The target was an ACT domain-containing protein from Desulfobacterales.

Target sequence: MNSTFFRGAWPYAVLDPGEKLPLWAGPAVLLSVTRTQAETTVVCQEENVPAGITCNRSWRCLRVGGVLDFSQTGILSSLTAPLAEEGIPVYVLSTFSTDLILIKEKDLFLAMLALTRSGNRVFSENGQEWLP

Starting nanobody, numbered sequentially along the chain: QVQLVESGGGLVQAGGSLRLSCAASGFTYSPLGTHWYRQAPGKEREWVAAIDNRYGSGHYADSVKGRFTISRDNAKNTVYLQMNSLKPEDTAVYYCNVFSLDEYYELLQYWGQGTQVTVSS

Modelled complex:
Amino acid sequence: MNSTFFRGAWPYAVLDPGEKLPLWAGPAVLLSVTRTQAETTVVCQEENVPAGITCNRSWRCLRVGGVLDFSQTGILSSLTAPLAEEGIPVYVLSTFSTDLILIKEKDLFLAMLALTRSGNRVFSENGQEWLP
Amino acid sequence: QVQLVESGGGLVQAGGSLRLSCAASGFTYSPLGTHWYRQAPGKEREWVAAIDNRYGSGHYADSVKGRFTISRDNAKNTVYLQMNSLKPEDTAVYYCNVFSLDEYYELLQYWGQGTQVTVSS
């Protein structure tokens, strides 16, 4: 599977339930807002998050390549299973056409190794293949 | 200017040992990890081992597990590959590959010029 890392870091910030989307969350190349009765979670560019906001920082974002068909199976697991075997935590966001996998910066080296060793191809945003 | 210098290659009889070194200097950004690759004549480059520079965990190709050990000396900014129980099949040029992130979180890769390991039967 061909996949591409976005530039930059992507914090996992938590806000009170029902809190309106803060102005600081955008503009961004990636903005994700997930709301439950318990919390509102925002993923955005790390530079946007103000001091004092509770957040888990230093996530990198891997976009699964191509446009995923809803009838396809096993595509996400082909990426997440090698990471799990190495004990690497992930956070997954799904869009209409693809999945986004967030991986901690500290785990990036091992993640890239695990992904490429399992037959996946990983690229930087400028198109350079990682571990050719 | 980043420099990677491999050393420690040579000629050794089967069953023998060598220790390869990859000394790194000139990094503006701390390396994330180091790989060893090898390439024998007429073959594709093969991944051998890797060490995560932050946590120091080593990982190995199946063909070298139990025989090779990768380690890092943080004070010397040097990664070692201890190769024991060498076989003629281990004959290759060995390369270190180091990568890091720049200030824009772009992935940067660096390669050494290689060191020859020859294992005679």

All structures and effects on binding described here were computed, not measured.

## Mutant 1: positions 34, 52 and 106

Thr34→Ile/Asp52→Val/Glu106→Asp was predicted to impair binding severely. In the starting nanobody, Thr34 grazed target Phe109, Asp52 lay against target Leu110, and Glu106 formed a salt bridge with target Arg7. The mutant could not be placed reliably on the target, so its contacts offered no explanation, and the starting design remained the incumbent.

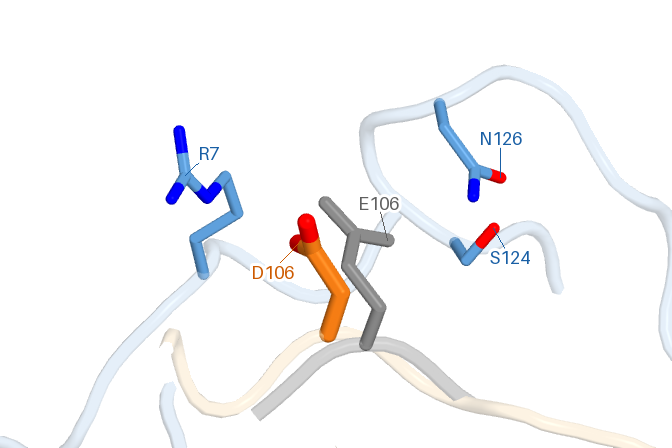
Glu106→Asp near target Arg7, Ser124 and Asn126, with the old side chain in gray, the new one in orange and target residues in blue. Here and below, any dashes link polar atoms that lie close in one sampled model; the discussion ignores those that don't recur across predictions.

## Mutant 2: position 99

With Phe99→Met in CDR3, predicted affinity rose, making this the incumbent. Methionine kept the ring's contacts with target Phe109 and Trp130 and also reached target Met112. A flexible chain probably fitted this hydrophobic patch better than a rigid ring, although nearby contacts shifted too.

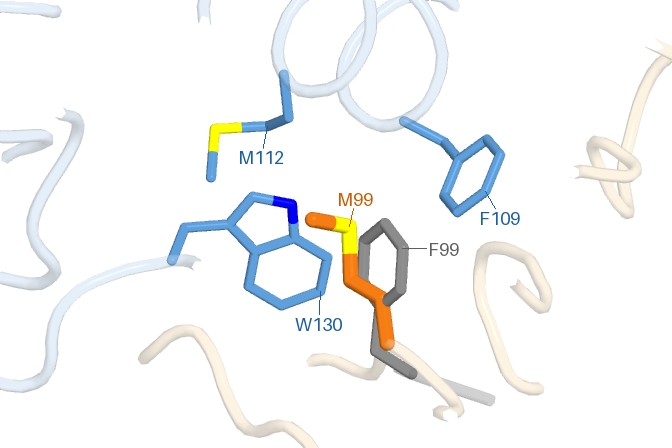
Phe99→Met with target Phe109, Met112 and Trp130.

## Mutant 3: positions 101 and 108

Leu101→Phe/Leu108→Ala, both in CDR3, came out ahead in the prediction and was carried forward. Phe101 still touched target Glu105 and Leu108 and added target Arg60, whose flat charged group can pair well with an aromatic ring. Binder Leu108 had lacked a steady partner, and its replacement only brushed target Trp130. Either the added ring or the reduced bulk could have helped.

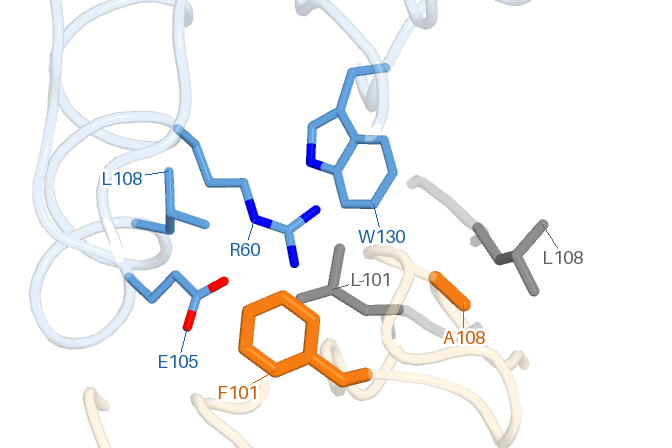
Leu101→Phe/Leu108→Ala with target Arg60, Glu105, Leu108 and Trp130.

## Mutant 4: positions 54, 106 and 109

Arg54→Ser/Glu106→Asp/Gln109→Asn left predicted affinity about level and was not kept. Ser54 in CDR2 removed a positive charge beside target Lys106 and hydrogen-bonded to that residue's backbone. In CDR3, Asp106 traded a salt bridge with target Arg60 for one with target Arg7 and approached the like-charged target Glu125, while Asn109 lost touch with target Leu131. Gains and losses may have cancelled.

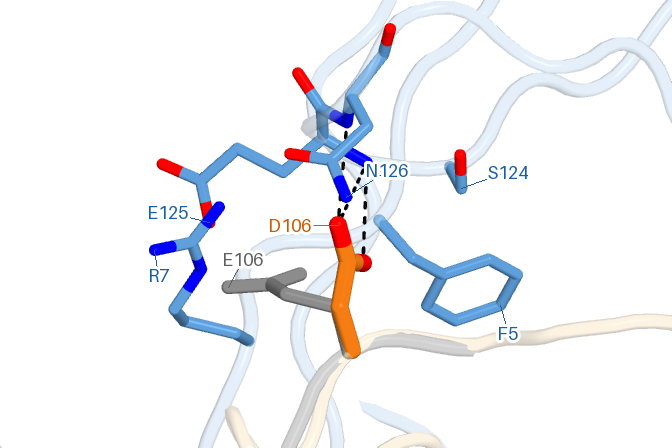
Glu106→Asp near target Phe5, Arg7, Ser124, Glu125 and Asn126, with the old binder overlaid on the new pose.

## Mutant 5: position 57

Ser57→Val in CDR2 was predicted to be harmless but no help, so the incumbent stood. Serine had only skimmed target Leu110, and valine found no consistent partner, suggesting a peripheral position. A hydrogen bond from binder Tyr55 to target Asp107 disappeared without evident cost.

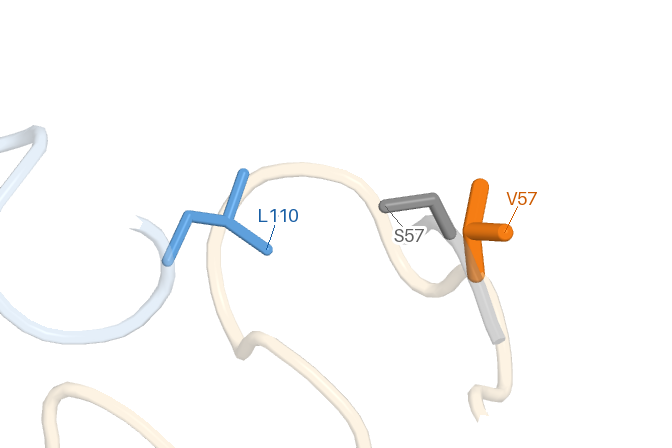
Ser57→Val with target Leu110.

## Mutant 6: positions 32 and 34

The CDR1 mutant Leu32→Phe/Thr34→Ile was much less likely to bind, by the model, and was dropped. Phe32 made fuller contact with target Leu108 and Phe109 than leucine had, while position 34 still only grazed the latter. However, binder Ala50 lost target Leu113, and binder Tyr55 lost target Asp107 and Leu110. Extra bulk in CDR1 may have unseated CDR2.

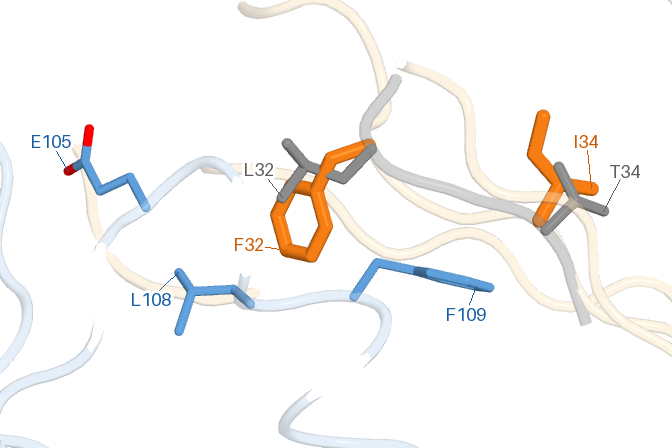
Leu32→Phe/Thr34→Ile with target Glu105, Leu108 and Phe109.

## Mutant 7: positions 105 and 107

After Tyr105→Met/Leu107→Phe in CDR3, predicted affinity fell sharply, and neither substitution was kept. Tyr105 had hydrogen-bonded with target Arg60 and Glu105, whereas methionine made only glancing contacts. Phe107 kept target Trp130 but exchanged target Leu108 for Met112 and Ser124. Between them, binder Glu106 lost its bonds to target Gly8 and Arg60, so the loop had plausibly lost its polar anchoring.

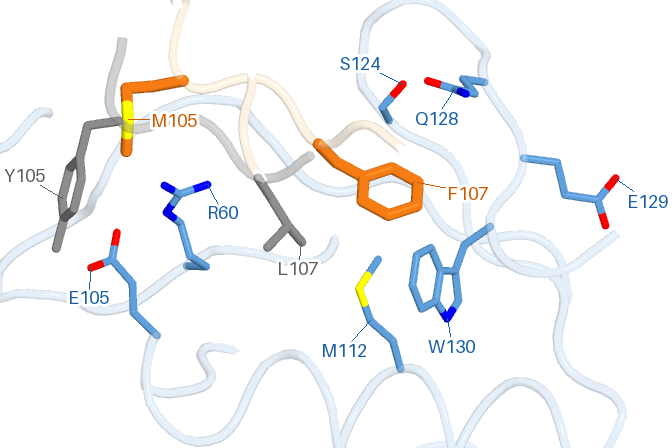
Tyr105→Met/Leu107→Phe with target residues including Arg60, Glu105, Met112, Ser124 and Trp130.

## Mutant 8: positions 32 and 59

Leu32→Ile/His59→Ile came out behind the incumbent in the prediction. Ile32 engaged target Phe109 more fully than leucine had. In CDR2, though, His59 had spanned target Leu110 and Leu113, and isoleucine reached only the latter. Poorer coverage of this helix may explain the decline, but the substitutions were not tested separately.

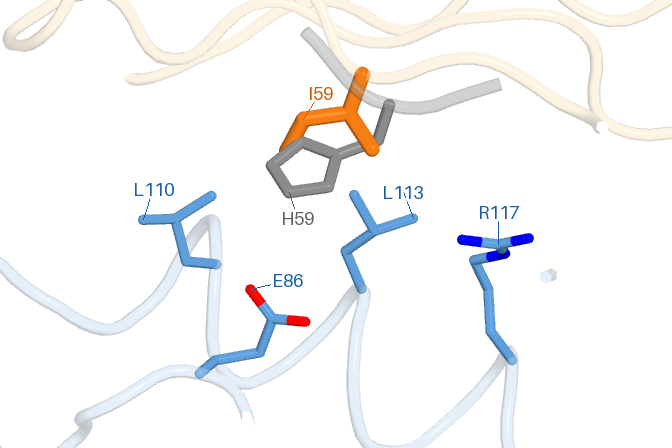
His59→Ile with target Glu86, Leu110, Leu113 and Arg117.

## Mutant 9: positions 51 and 97

Ile51→Leu/Asn97→Asp roughly tied with the incumbent in the prediction and was set aside. Before and after, position 51 in CDR2 only brushed target Phe109, as position 97 in CDR3 did target Leu131. Such marginal contacts probably left little to gain or lose.

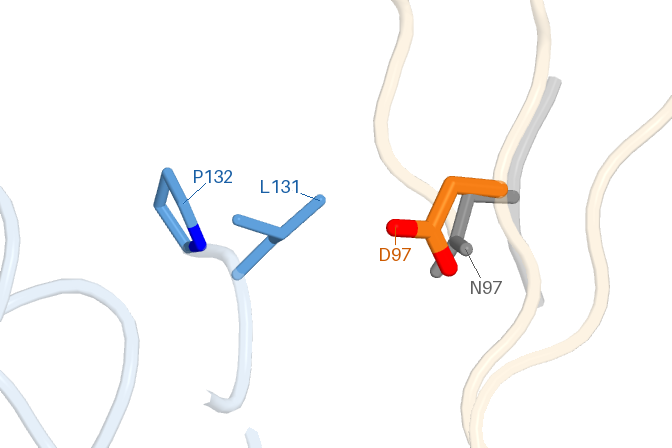
Asn97→Asp with target Leu131 and Pro132.

## Mutant 10: positions 52, 105 and 107

Asp52→Met/Tyr105→Trp/Leu107→Phe was predicted to be very harmful and was discarded. Asp52 had rested on target Phe109 and Leu110, Tyr105 had bonded to target Arg60 and Glu105, and Leu107 had touched target Leu108 and Trp130. Enlarging all three may have crowded the interface, but no trustworthy complex emerged to confirm that.

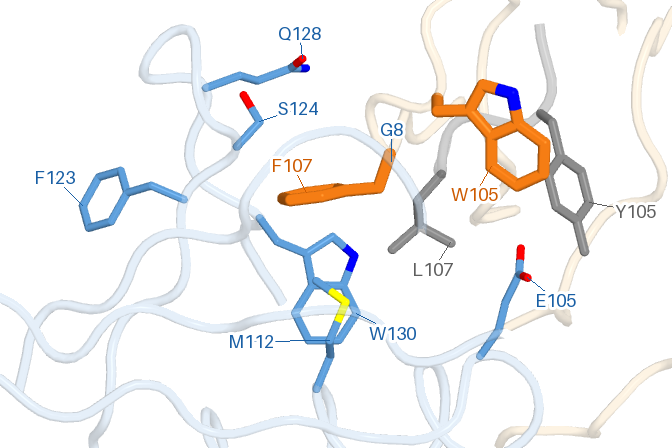
Tyr105→Trp/Leu107→Phe with target residues including Gly8, Glu105, Met112 and Trp130.

## Mutant 11: positions 99 and 108

Met99→Phe/Ala108→Leu restored two starting residues and came out far behind the incumbent in the prediction. Met99 had contacted target Phe109, Met112 and Trp130, with Ala108 grazing the last, but the mutant had no dependable binding geometry. It differed from the starting nanobody only by Phe101, which suggests that this ring needed the room left by Met99, Ala108 or both.

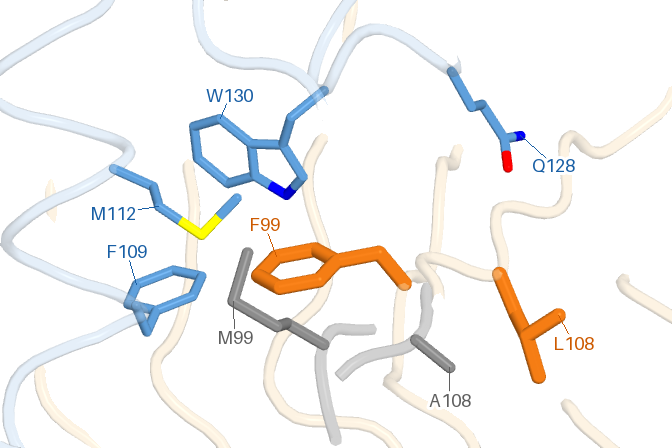
Met99→Phe/Ala108→Leu with target Phe109, Met112, Gln128 and Trp130.

## Mutant 12: positions 54, 105 and 106

Arg54→Ser/Tyr105→Asp/Glu106→Asp was predicted to improve binding and became the incumbent. Ser54 again replaced a like-charge encounter with a hydrogen bond to the backbone of target Lys106. Asp105 gave up tyrosine's bond to target Glu105 but took over two roles of binder Glu106: the salt bridge with target Arg60 and the hydrogen bond to the backbone of target Gly8. Asp106 bonded to the backbone of target Glu125 and Asn126, despite the nearby negative charge.

Mutant 4 had included Ser54 and Asp106 without a net gain. That points to Asp105 as useful in this combination, although retaining binder Gln109 may also have mattered.

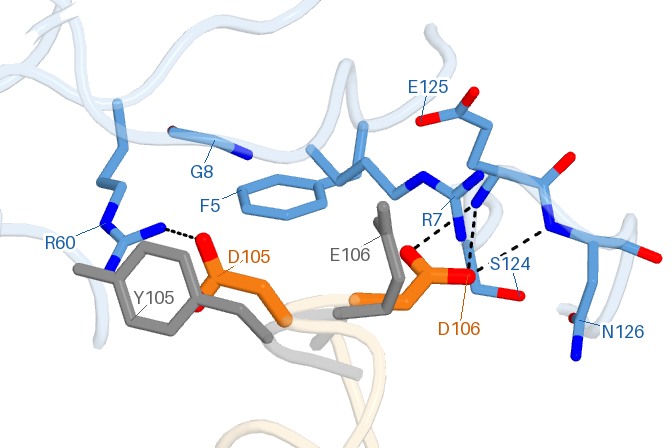
Tyr105→Asp/Glu106→Asp near target residues including Gly8, Arg60, Glu125 and Asn126, with the old binder overlaid on the new pose.

## Mutant 13: position 51

Ile51→Thr was neutral in the prediction and was not adopted. Both side chains made only faint contact with target Phe109. Since leucine had also been tolerated, this position seemed to contribute little directly.

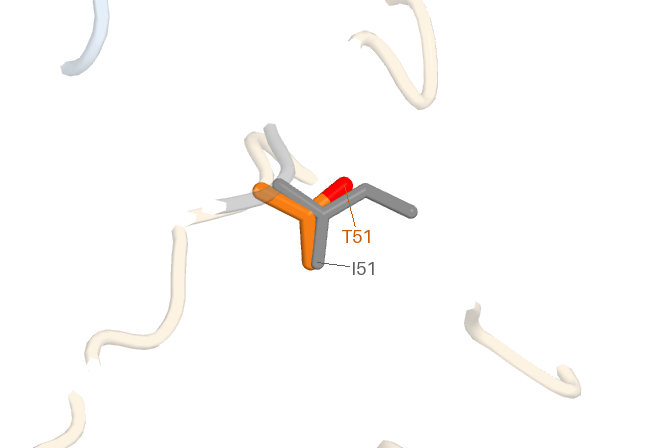
Ile51→Thr, with no target residue near enough to draw.

## Mutant 14: positions 52 and 104

With Asp52→Ser/Tyr104→Asn, predicted affinity hardly moved, and the incumbent stayed. Serine lay against target Phe109 and Leu110 as aspartate had, and position 104 in CDR3 still only skimmed target Arg7. Apparently neither the charge at 52 nor the ring at 104 was essential.

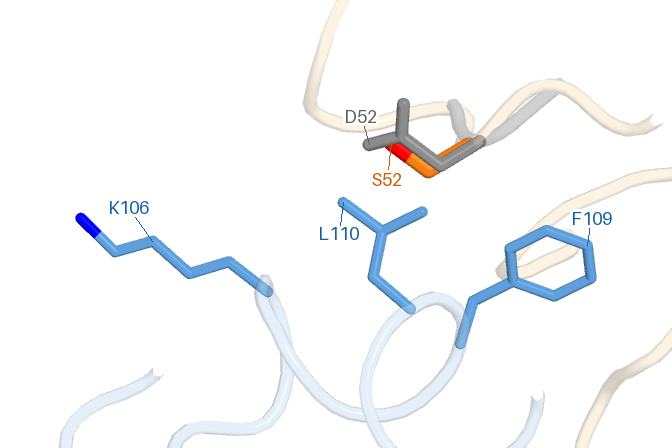
Asp52→Ser with target Lys106, Phe109 and Leu110.

## Mutant 15: position 52

Asp52→Leu was predicted to impair binding greatly and was rejected. Leucine kept the contacts with target Phe109 and Leu110, but its neighbors suffered. Binder Ser54 and Tyr55 lost their packing against target Lys106, and Tyr55 also lost target Leu110, though it gained a hydrogen bond to the lysine. Position 52 therefore seemed to need a small polar residue, consistent with the tolerated serine and the poor predictions for mutants carrying valine or methionine there.

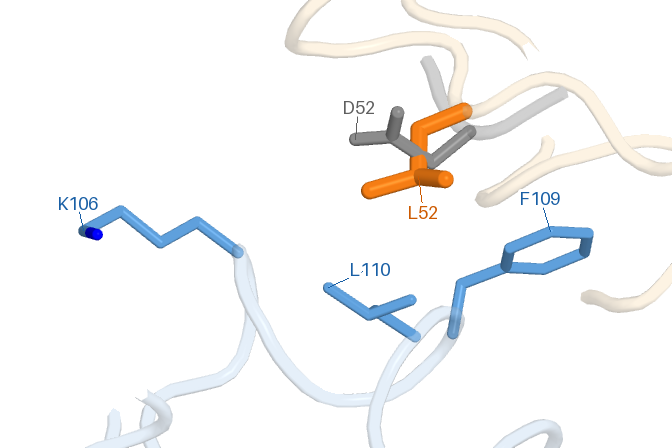
Asp52→Leu with target Lys106, Phe109 and Leu110.

## The final design and what the predictions favored

Mutant 12 was the best overall, far ahead of the starting nanobody in the prediction. It carried Arg54→Ser/Phe99→Met/Leu101→Phe/Tyr105→Asp/Glu106→Asp/Leu108→Ala, and its interface was modelled with confidence.

Final sequence: QVQLVESGGGLVQAGGSLRLSCAASGFTYSPLGTHWYRQAPGKEREWVAAIDNSYGSGHYADSVKGRFTISRDNAKNTVYLQMNSLKPEDTAVYYCNVMSFDEYDDLAQYWGQGTQVTVSS

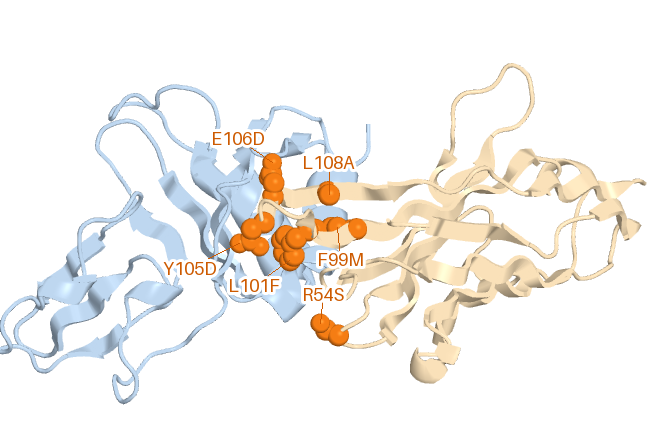
The final complex, with the target in pale blue, the binder in pale orange and side chains that differ from the start as orange spheres.

The predictions favored a binder that covered the target's hydrophobic surface around Leu108, Phe109, Met112 and Trp130. On the binder, that meant flexible Met99, aromatic Phe101 and aliphatic Leu107, accompanied by small Ala108. Binder His35, Trp47, Ala50, Tyr55 and His59 covered more of the same target helix, from Lys106 to Arg117.

Around that core, the favored side chains were short and polar: Asp or Ser at binder position 52, uncharged Ser54 beside target Lys106, Asp105 facing target Arg60, and Asp106 along the backbone of target Glu125 and Asn126. The substitutions tried at binder positions 51, 57, 97 and 104 made little difference.

The clearest thing to avoid was a hydrophobic residue at binder position 52. On evidence from combined substitutions only, the predictions also disfavored binder Phe32, Ile34, Ile59, Phe107, Met or Trp at 105, and the return of Phe99 and Leu108 alongside Phe101.